Antibody variants against a DUF1161 domain-containing protein

The surface this antibody Fv covers on its target, a DUF1161 domain-containing protein, takes in the end of a helix, the loop that follows it and the neighbouring strands. Every structure and binding outcome here is a computational prediction, and none comes from an assay.

Target: MKKLVLAAALLSLAGTTLAAGKPCEELKSEIAAKIDANGATHYSLEVVDKGAAADGKVVGSCEAGTKEIVYKRG

Starting design: VH: QVQLVQSGAEVKKPGSSVKVSCKASGYTSSDPGFSWVRQAPGQGLEYLGYILPFLDITNYNDKFKGRVTITADKSTSTAYMELSSLRSEDTAVYYCARLEEDSKGGGIAVWGQGTMVTVSS VL: DVVMTQSPLSLPVTLGQPASISCRSSQSLLDSNGDNLLYWFQQRPGQSPRRLIYKASNRDSGVPDRFSGSGSGTDFTLKISRVEAEDVGVYYCMQSLGELDTFGQGTKLEIK

Modelled complex:
Amino acid sequence: MKKLVLAAALLSLAGTTLAAGKPCEELKSEIAAKIDANGATHYSLEVVDKGAAADGKVVGSCEAGTKEIVYKRG
Amino acid sequence: QVQLVQSGAEVKKPGSSVKVSCKASGYTSSDPGFSWVRQAPGQGLEYLGYILPFLDITNYNDKFKGRVTITADKSTSTAYMELSSLRSEDTAVYYCARLEEDSKGGGIAVWGQGTMVTVSS
Amino acid sequence: DVVMTQSPLSLPVTLGQPASISCRSSQSLLDSNGDNLLYWFQQRPGQSPRRLIYKASNRDSGVPDRFSGSGSGTDFTLKISRVEAEDVGVYYCMQSLGELDTFGQGTKLEIK
Repeated sequence: MKKLVLAAALLSLAGTTLAAGKPCEELKSEIAAKIDANGATHYSLEVVDKGAAADGKVVGSCEAGTKEIVYKRG
Repeated sequence: QVQLVQSGAEVKKPGSSVKVSCKASGYTSSDPGFSWVRQAPGQGLEYLGYILPFLDITNYNDKFKGRVTITADKSTSTAYMELSSLRSEDTAVYYCARLEEDSKGGGIAVWGQGTMVTVSS
Repeated sequence: DVVMTQSPLSLPVTLGQPASISCRSSQSLLDSNGDNLLYWFQQRPGQSPRRLIYKASNRDSGVPDRFSGSGSGTDFTLKISRVEAEDVGVYYCMQSLGELDTFGQGTKLEIK
């Protein structure tokens, strides 16, 4: 399972309340830092509702699985 | 400092497949991105696609219509390119290339030595 | 797809004289940071390509200072101030702004 959960492997167990989970802006920043460090080219990251990605690749899940981060190059 | 070492030359028949390996050494990141580029005899460079193993992302040139598969093994810092349903026009030198690892980068920085693939009946 | 067009395709040059290679893209290569995602590679006979210039104007480590890149947006130039025998080969520009990298056709530099 290297797909959409690779960057989100650090799931928070603290605060498993009804709204808990890693904030999307924090995960987005972490993914961006890894992309930049590993030589990826011009790209965008977009936070969308779970299952709402039309294009691009889902690379993270955040806000307790209610949202996803979508990667596109170009 | 970084070196890319590719597998040896191959002679293939039309309709078969070839898988070329590319091992990165001298490397400071656990998860480099790779691009694959080919060059037919006497011709220019043609981009095949790339892999970002750390995000499990691949992207391919539509010209090849699913004949190209790019994979990577993070534990060995090795990328692979497989081209299926080979045709004579696939005769070319196949290069792997390492993506830039730092903020100066973007795009291809370092090239492997190339792997000659000859497709002949 | 971003189309890259090089000129000239063949460039005979007298040793010690300057050479200039043009590369034009079908769309701007400026990214949101103000960087031009345009790269120059040299391929000597029988060898793999070697990066000379990254982000339009930055010389790669170990590249002689007689090589320089310039330009922005859609029009870019690689210059060699004084051509040496070892500069023989094919020069390619490449863009990395689009969904996939694309190359110019190549410019074959020869000593006349």

Numbering runs sequentially along each chain, without an antibody scheme. Binder residues carry VH or VL, and residues without a prefix belong to the target. Each round alters the template, meaning the best design so far.

We begin with VH L55Y in CDR-H2, where the leucine rests against Ile35 and Val59. My read on L55Y is a probable loss in predicted affinity, so the template stays. The variant cannot be placed reliably on the target, and I can only guess that a bulky ring with a hydroxyl suits this aliphatic patch less well.

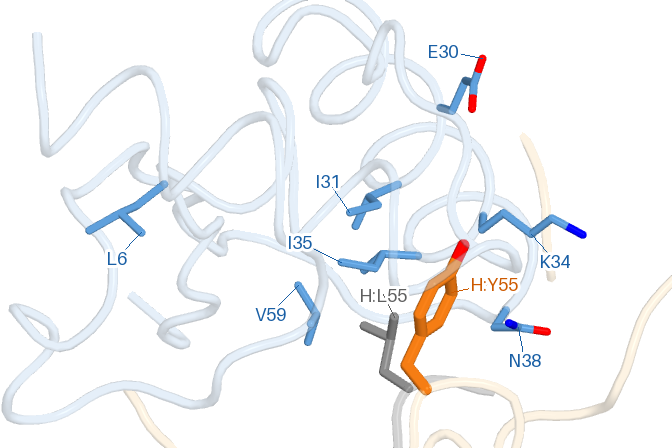
VH L55Y near target Lys34, Ile35 and Val59, with the old side chain gray, the new one orange and target residues blue. Dashes in these pictures mark polar contacts in a single prediction; a bond that most other predictions lack is treated as absent in the text.

Next is VL G98E in CDR-L3, where the glycine backbone hydrogen-bonds to Arg73. A note on G98E: predicted binding goes down, and glycine stays. An acid near an arginine sounds attractive, but no dependable complex emerges to show such a pairing. The loop may need glycine's backbone freedom.

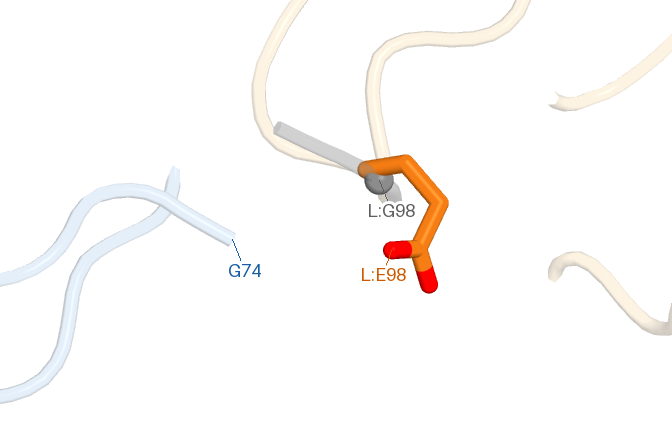
VL G98E with target Gly74.

VH I57Y replaces a CDR-H2 isoleucine lying across the strand residues Lys57, Val59 and Tyr71. This variant is predicted to associate about as readily as the template, which is kept. Its binding geometry is uncertain, so I cannot say whether tyrosine takes over those contacts.

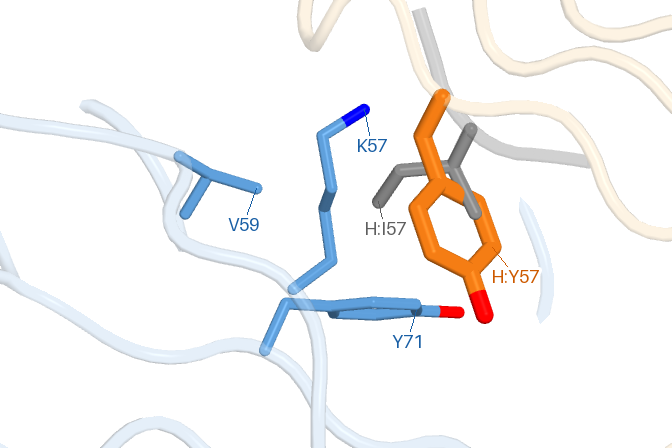
VH I57Y with target Lys57, Val59 and Tyr71.

Next door, VH D56Y removes an aspartate whose backbone hydrogen-bonds to Lys57. I read D56Y as a likely loss in computed affinity, and it is dropped. Again there is no trustworthy placement. Aspartate may support the CDR-H2 turn or complement the lysine's charge, but both ideas are conjecture.

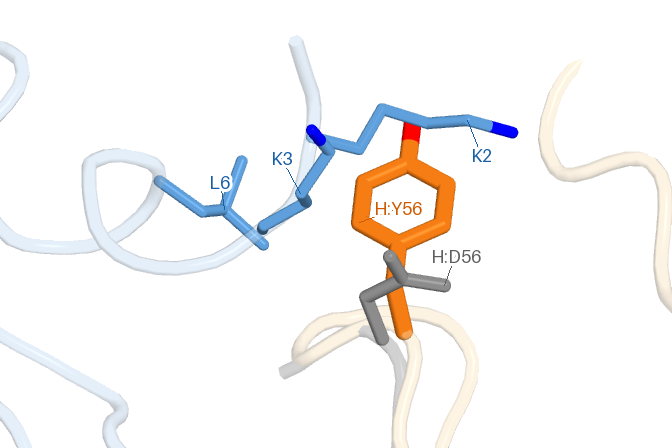
VH D56Y laid onto the earlier design's pose, with target Lys2, Lys3 and Leu6.

In CDR-H1, VH D31Q changes an aspartate that only grazes Asn38. With D31Q, predicted binding goes up, and this becomes the template. Glutamine makes equally faint contact with Asn38, while a main-chain hydrogen bond between VH Glu100 and Gly39 disappears. The contacts don't explain the gain, though a neutral amide may be cheaper to shield from water than a carboxylate.

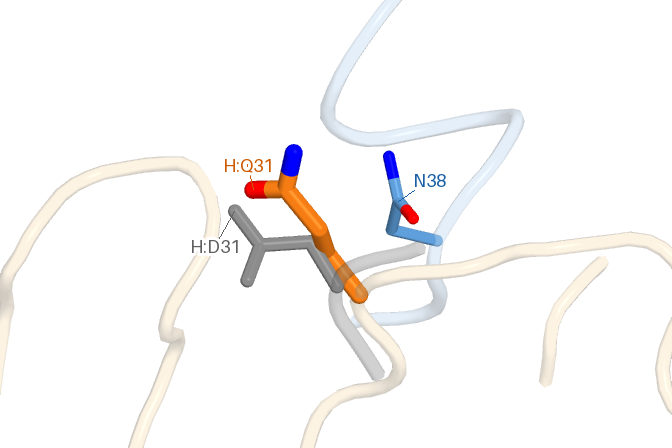
VH D31Q with target Asn38.

VH E100L takes us to CDR-H3, where the glutamate now just brushes Gly39. The variant is expected to associate less readily than the template and is set aside. Leucine skims Asn38 through Thr41, and Arg73, without settling against any of them, and VH Gly33 loses its main-chain hydrogen bond with Asn38. I suspect those loose contacts cannot repay the lost bond.

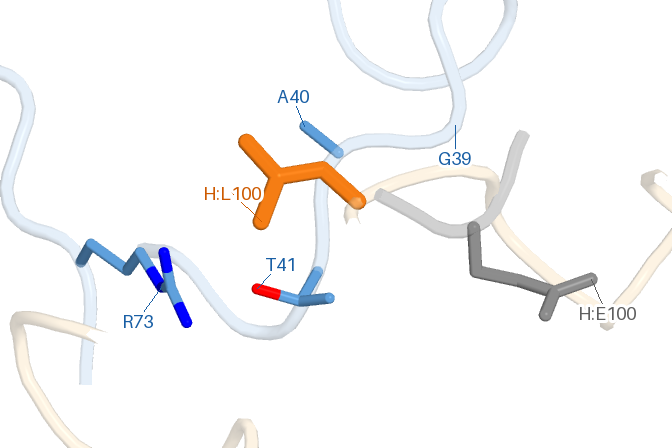
VH E100L with target Gly39, Ala40, Thr41 and Arg73.

VH E100F replaces the same glutamate at the edge of Gly39. My read on E100F is probably no real difference in predicted affinity, so glutamate stays. The ring sits against Gly39 and Ala40, and VH Leu55 picks up Tyr71. Closer packing may be why phenylalanine fares better than leucine, but neither hydrophobe improves on the acid.

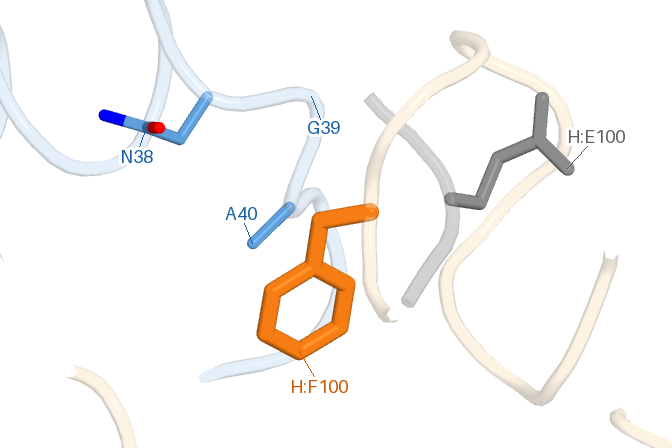
VH E100F with the old binder laid onto the new pose, beside target Asn38, Gly39 and Ala40.

Back in CDR-H2, VH F54S removes a ring that leans on Lys34, Ile35 and Asn38 at the helix end. For F54S, modelled binding goes up, and serine joins the template. It stays against Lys34, hydrogen-bonds to that residue's backbone, and bonds to Asn38 through both its hydroxyl and its main chain. VH Leu52 and VH Pro53 close onto Asn38, while VH Leu55 trades Val59 for Lys34. The last turn of a helix exposes carbonyls, and a small hydroxyl group can probably satisfy them where a phenyl ring can only cover them.

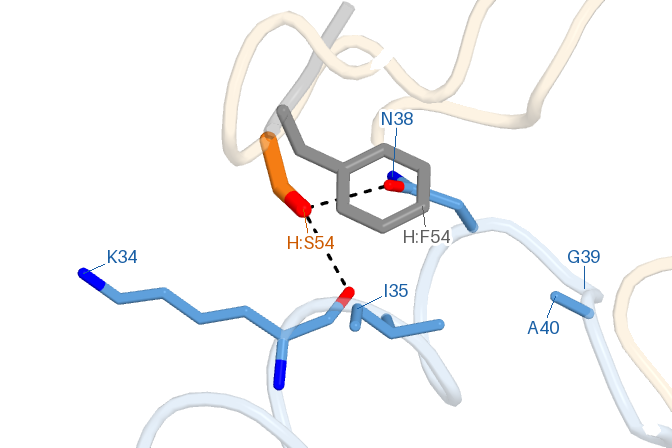
VH F54S with target Lys34, Ile35 and Asn38.

The next round pairs VH P32R with VH S54F. The CDR-H1 proline lightly meets Asn38, and the serine holds its hydrogen bonds to Lys34 and Asn38. This variant is predicted to associate far less readily than the template, and neither swap is kept. Arginine lies against Asn38, but the restored phenylalanine hardly reaches it. The serine's bonds vanish and VH Leu52 leaves Ala40 and Tyr71, although CDR-H3 gains contact with Gly39. Undoing F54S plausibly contributes, but I cannot separate out the arginine's share.

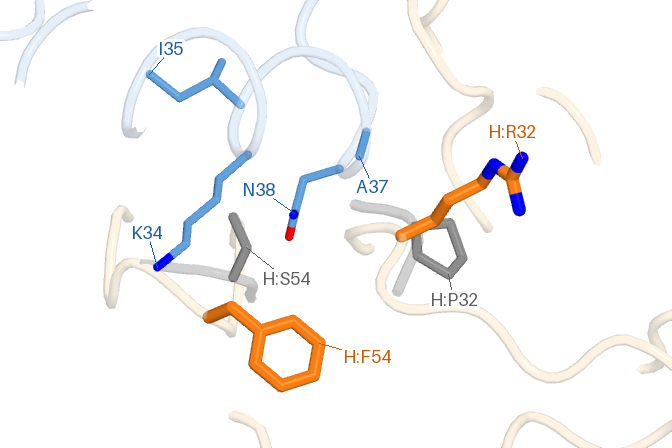
VH P32R and VH S54F with target Lys34, Ile35, Ala37 and Asn38.

VH Y50I replaces a CDR-H2 tyrosine that hydrogen-bonds to Tyr71 and rests on Arg73. I read Y50I as a probable gain in predicted affinity, and it is carried forward. Isoleucine keeps the Arg73 contact and gives up the hydrogen bond. VH Asn59 moves from Lys57 to Arg73, VH Leu99 meets Gly39, and VH Gly107 forms a main-chain bond with Gly39, while VL Gly98 releases Arg73. The smaller side chain may let CDR-H3 seat more closely on the target loop.

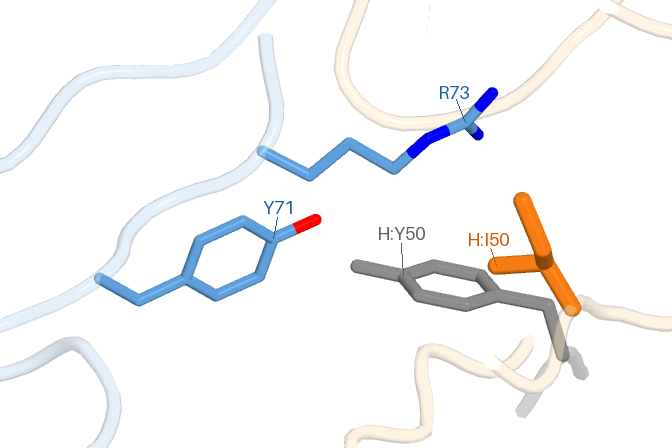
VH Y50I with target Tyr71 and Arg73.

In CDR-L3, VL L97F changes a leucine that lies against His42 and hydrogen-bonds to it through the backbone. On L97F, predicted binding stays put, and so does the template. Phenylalanine reproduces the same contacts, which suggests that either hydrophobe covers the histidine adequately.

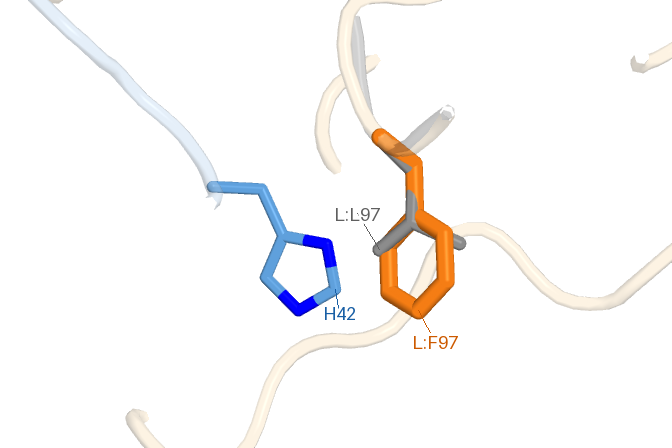
VL L97F with target His42.

Now VH D102K comes together with VL L97F. The CDR-H3 aspartate shares a main-chain hydrogen bond with Asp36, and the leucine sits on His42 as before. The variant is predicted to associate more readily, so both swaps enter the template. Lysine keeps the main-chain bond, stretches along Asp36 and Thr41, and hydrogen-bonds to the Thr41 backbone. Phenylalanine holds His42, while VH Leu55 loses contact with Ile31 and VH Ile57 with Ile35. Since L97F alone makes little difference, lysine is the likely source of the gain, perhaps through its reach and the removal of an acid facing Asp36.

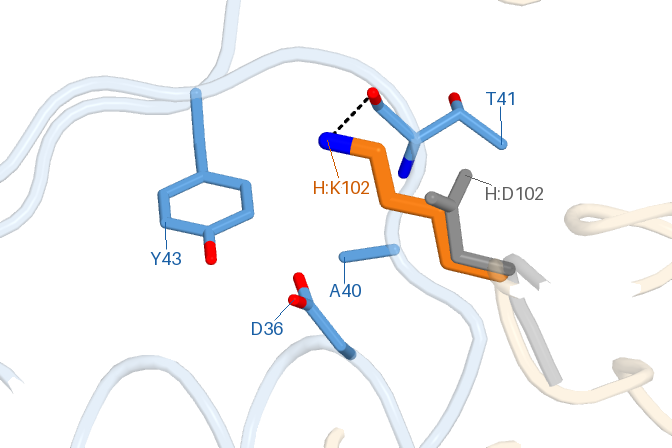
VH D102K with target Asp36, Ala40, Thr41 and Tyr43.

VH G33R adds a side chain in CDR-H1, where the glycine bonds backbone to backbone with Asn38. My read on G33R is a large loss in predicted affinity, so glycine remains. Arginine contacts Asn38 and bonds to the backbones of Ala37 and Asn38, and VL Ser96 gains a bond to Arg73. However, the original main-chain pairing goes, as do the VH Gln31 bond to Asn38 and the contacts of VH Ile50 with Arg73 and VH Leu52 with Ala40. There seems to be no room for so much bulk without displacing the neighbours.

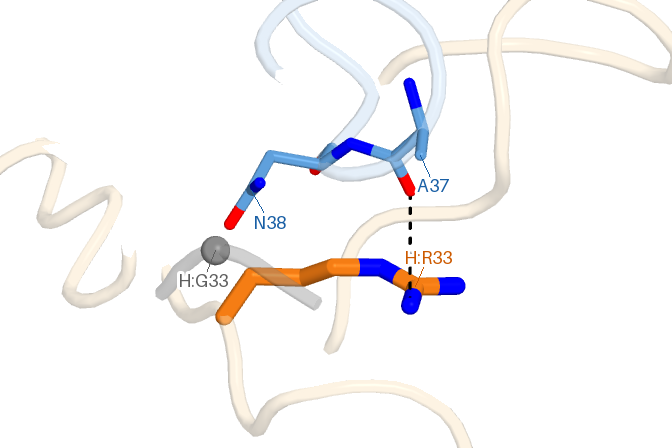
VH G33R with target Ala37 and Asn38.

Another round combines VH G106A with VL S96H. The CDR-H3 glycine grazes Gly39 and Thr41, while the CDR-L3 serine nestles against Thr41, bonding through its hydroxyl and backbone. For this pair, computed binding goes down sharply, and both are discarded. Alanine remains a marginal contact. Histidine stays on Thr41 and adds bonds to Gly39 and Arg73, but the hydroxyl bond is gone. VH Lys102 exchanges its Thr41 bond for a salt bridge with Asp36, and VH Ile50 and VH Asn59 come off Arg73. The new polar contacts may come at the expense of fit, though neither swap can be blamed alone.

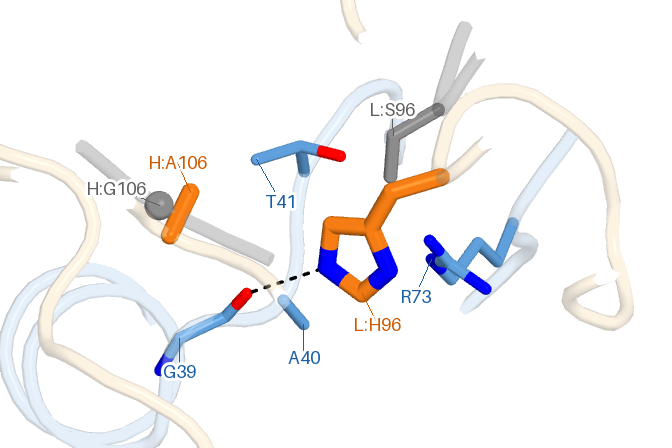
VH G106A and VL S96H with target Gly39, Ala40, Thr41 and Arg73.

VH Q31S is paired with VH E101K. The glutamine backbone bonds to Asn38, and the CDR-H3 glutamate rests on Ala37. This variant is expected to associate about as readily as the template, which stands. Both contacts survive, probably because neither a backbone bond nor contact with an alanine methyl depends much on the tip of the side chain, though opposing effects could also cancel.

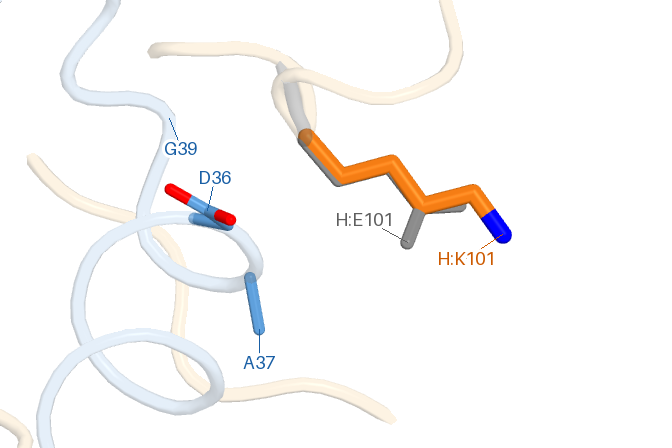
VH E101K with target Asp36, Ala37 and Gly39.

The best design overall carries VH D31Q, Y50I, F54S and D102K, together with VL L97F. Its predicted binding is far better than that of the starting design, and its interface is modelled with confidence.

Final design: VH: QVQLVQSGAEVKKPGSSVKVSCKASGYTSSQPGFSWVRQAPGQGLEYLGIILPSLDITNYNDKFKGRVTITADKSTSTAYMELSSLRSEDTAVYYCARLEEKSKGGGIAVWGQGTMVTVSS VL: DVVMTQSPLSLPVTLGQPASISCRSSQSLLDSNGDNLLYWFQQRPGQSPRRLIYKASNRDSGVPDRFSGSGSGTDFTLKISRVEAEDVGVYYCMQSFGELDTFGQGTKLEIK

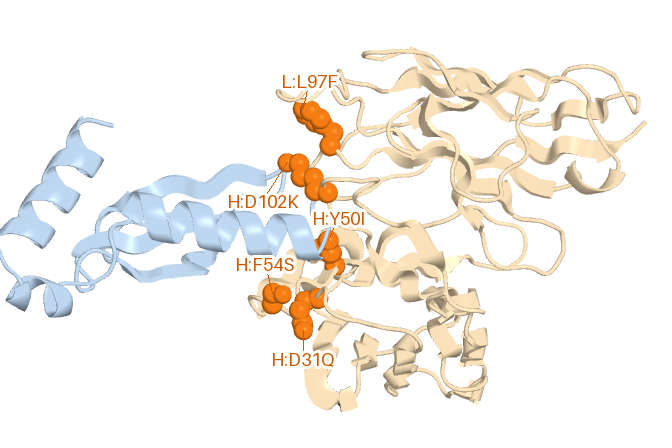
The whole final complex, with the target pale blue, the binder pale orange and side chains that differ from the start as orange spheres.

What the predictions favor against this target is a close, hydrogen-bonded fit around the helix end and the loop beyond it. Asn38 is central, held by the backbones of VH Gln31 and VH Gly33 and by a small polar serine at VH position 54. Glutamine is preferred to aspartate at VH position 31. VH Leu99 and VH Gly107 meet Gly39, a long basic side chain at VH position 102 spans Asp36 and Thr41, and VL Ser96 offers Thr41 a hydroxyl.

Around that centre, the favored side chains are largely aliphatic: VH Leu52 on Asn38 and Ala40, VH Leu55 on Lys34 and Ile35, VH Ile57 on Val59 and Tyr71, and VL Leu37 on Thr41 and His42. Either leucine or phenylalanine serves at VL position 97. Arg73 is flanked by VH Ile50 and VH Asn59, hydrogen-bonded by VH Tyr47 and the VL Glu99 backbone, and salt-bridged to VL Asp101.

The predictions argue against arginine at VH position 33, phenylalanine at VH 54, tyrosine at VH 55 or 56, leucine at VH 100, glutamate at VL 98, and enlarging VH Gly106 and VL Ser96 together. Added bulk tends to lower predicted affinity when it disturbs the existing hold on Asn38 and Thr41, even if it brings new contacts of its own.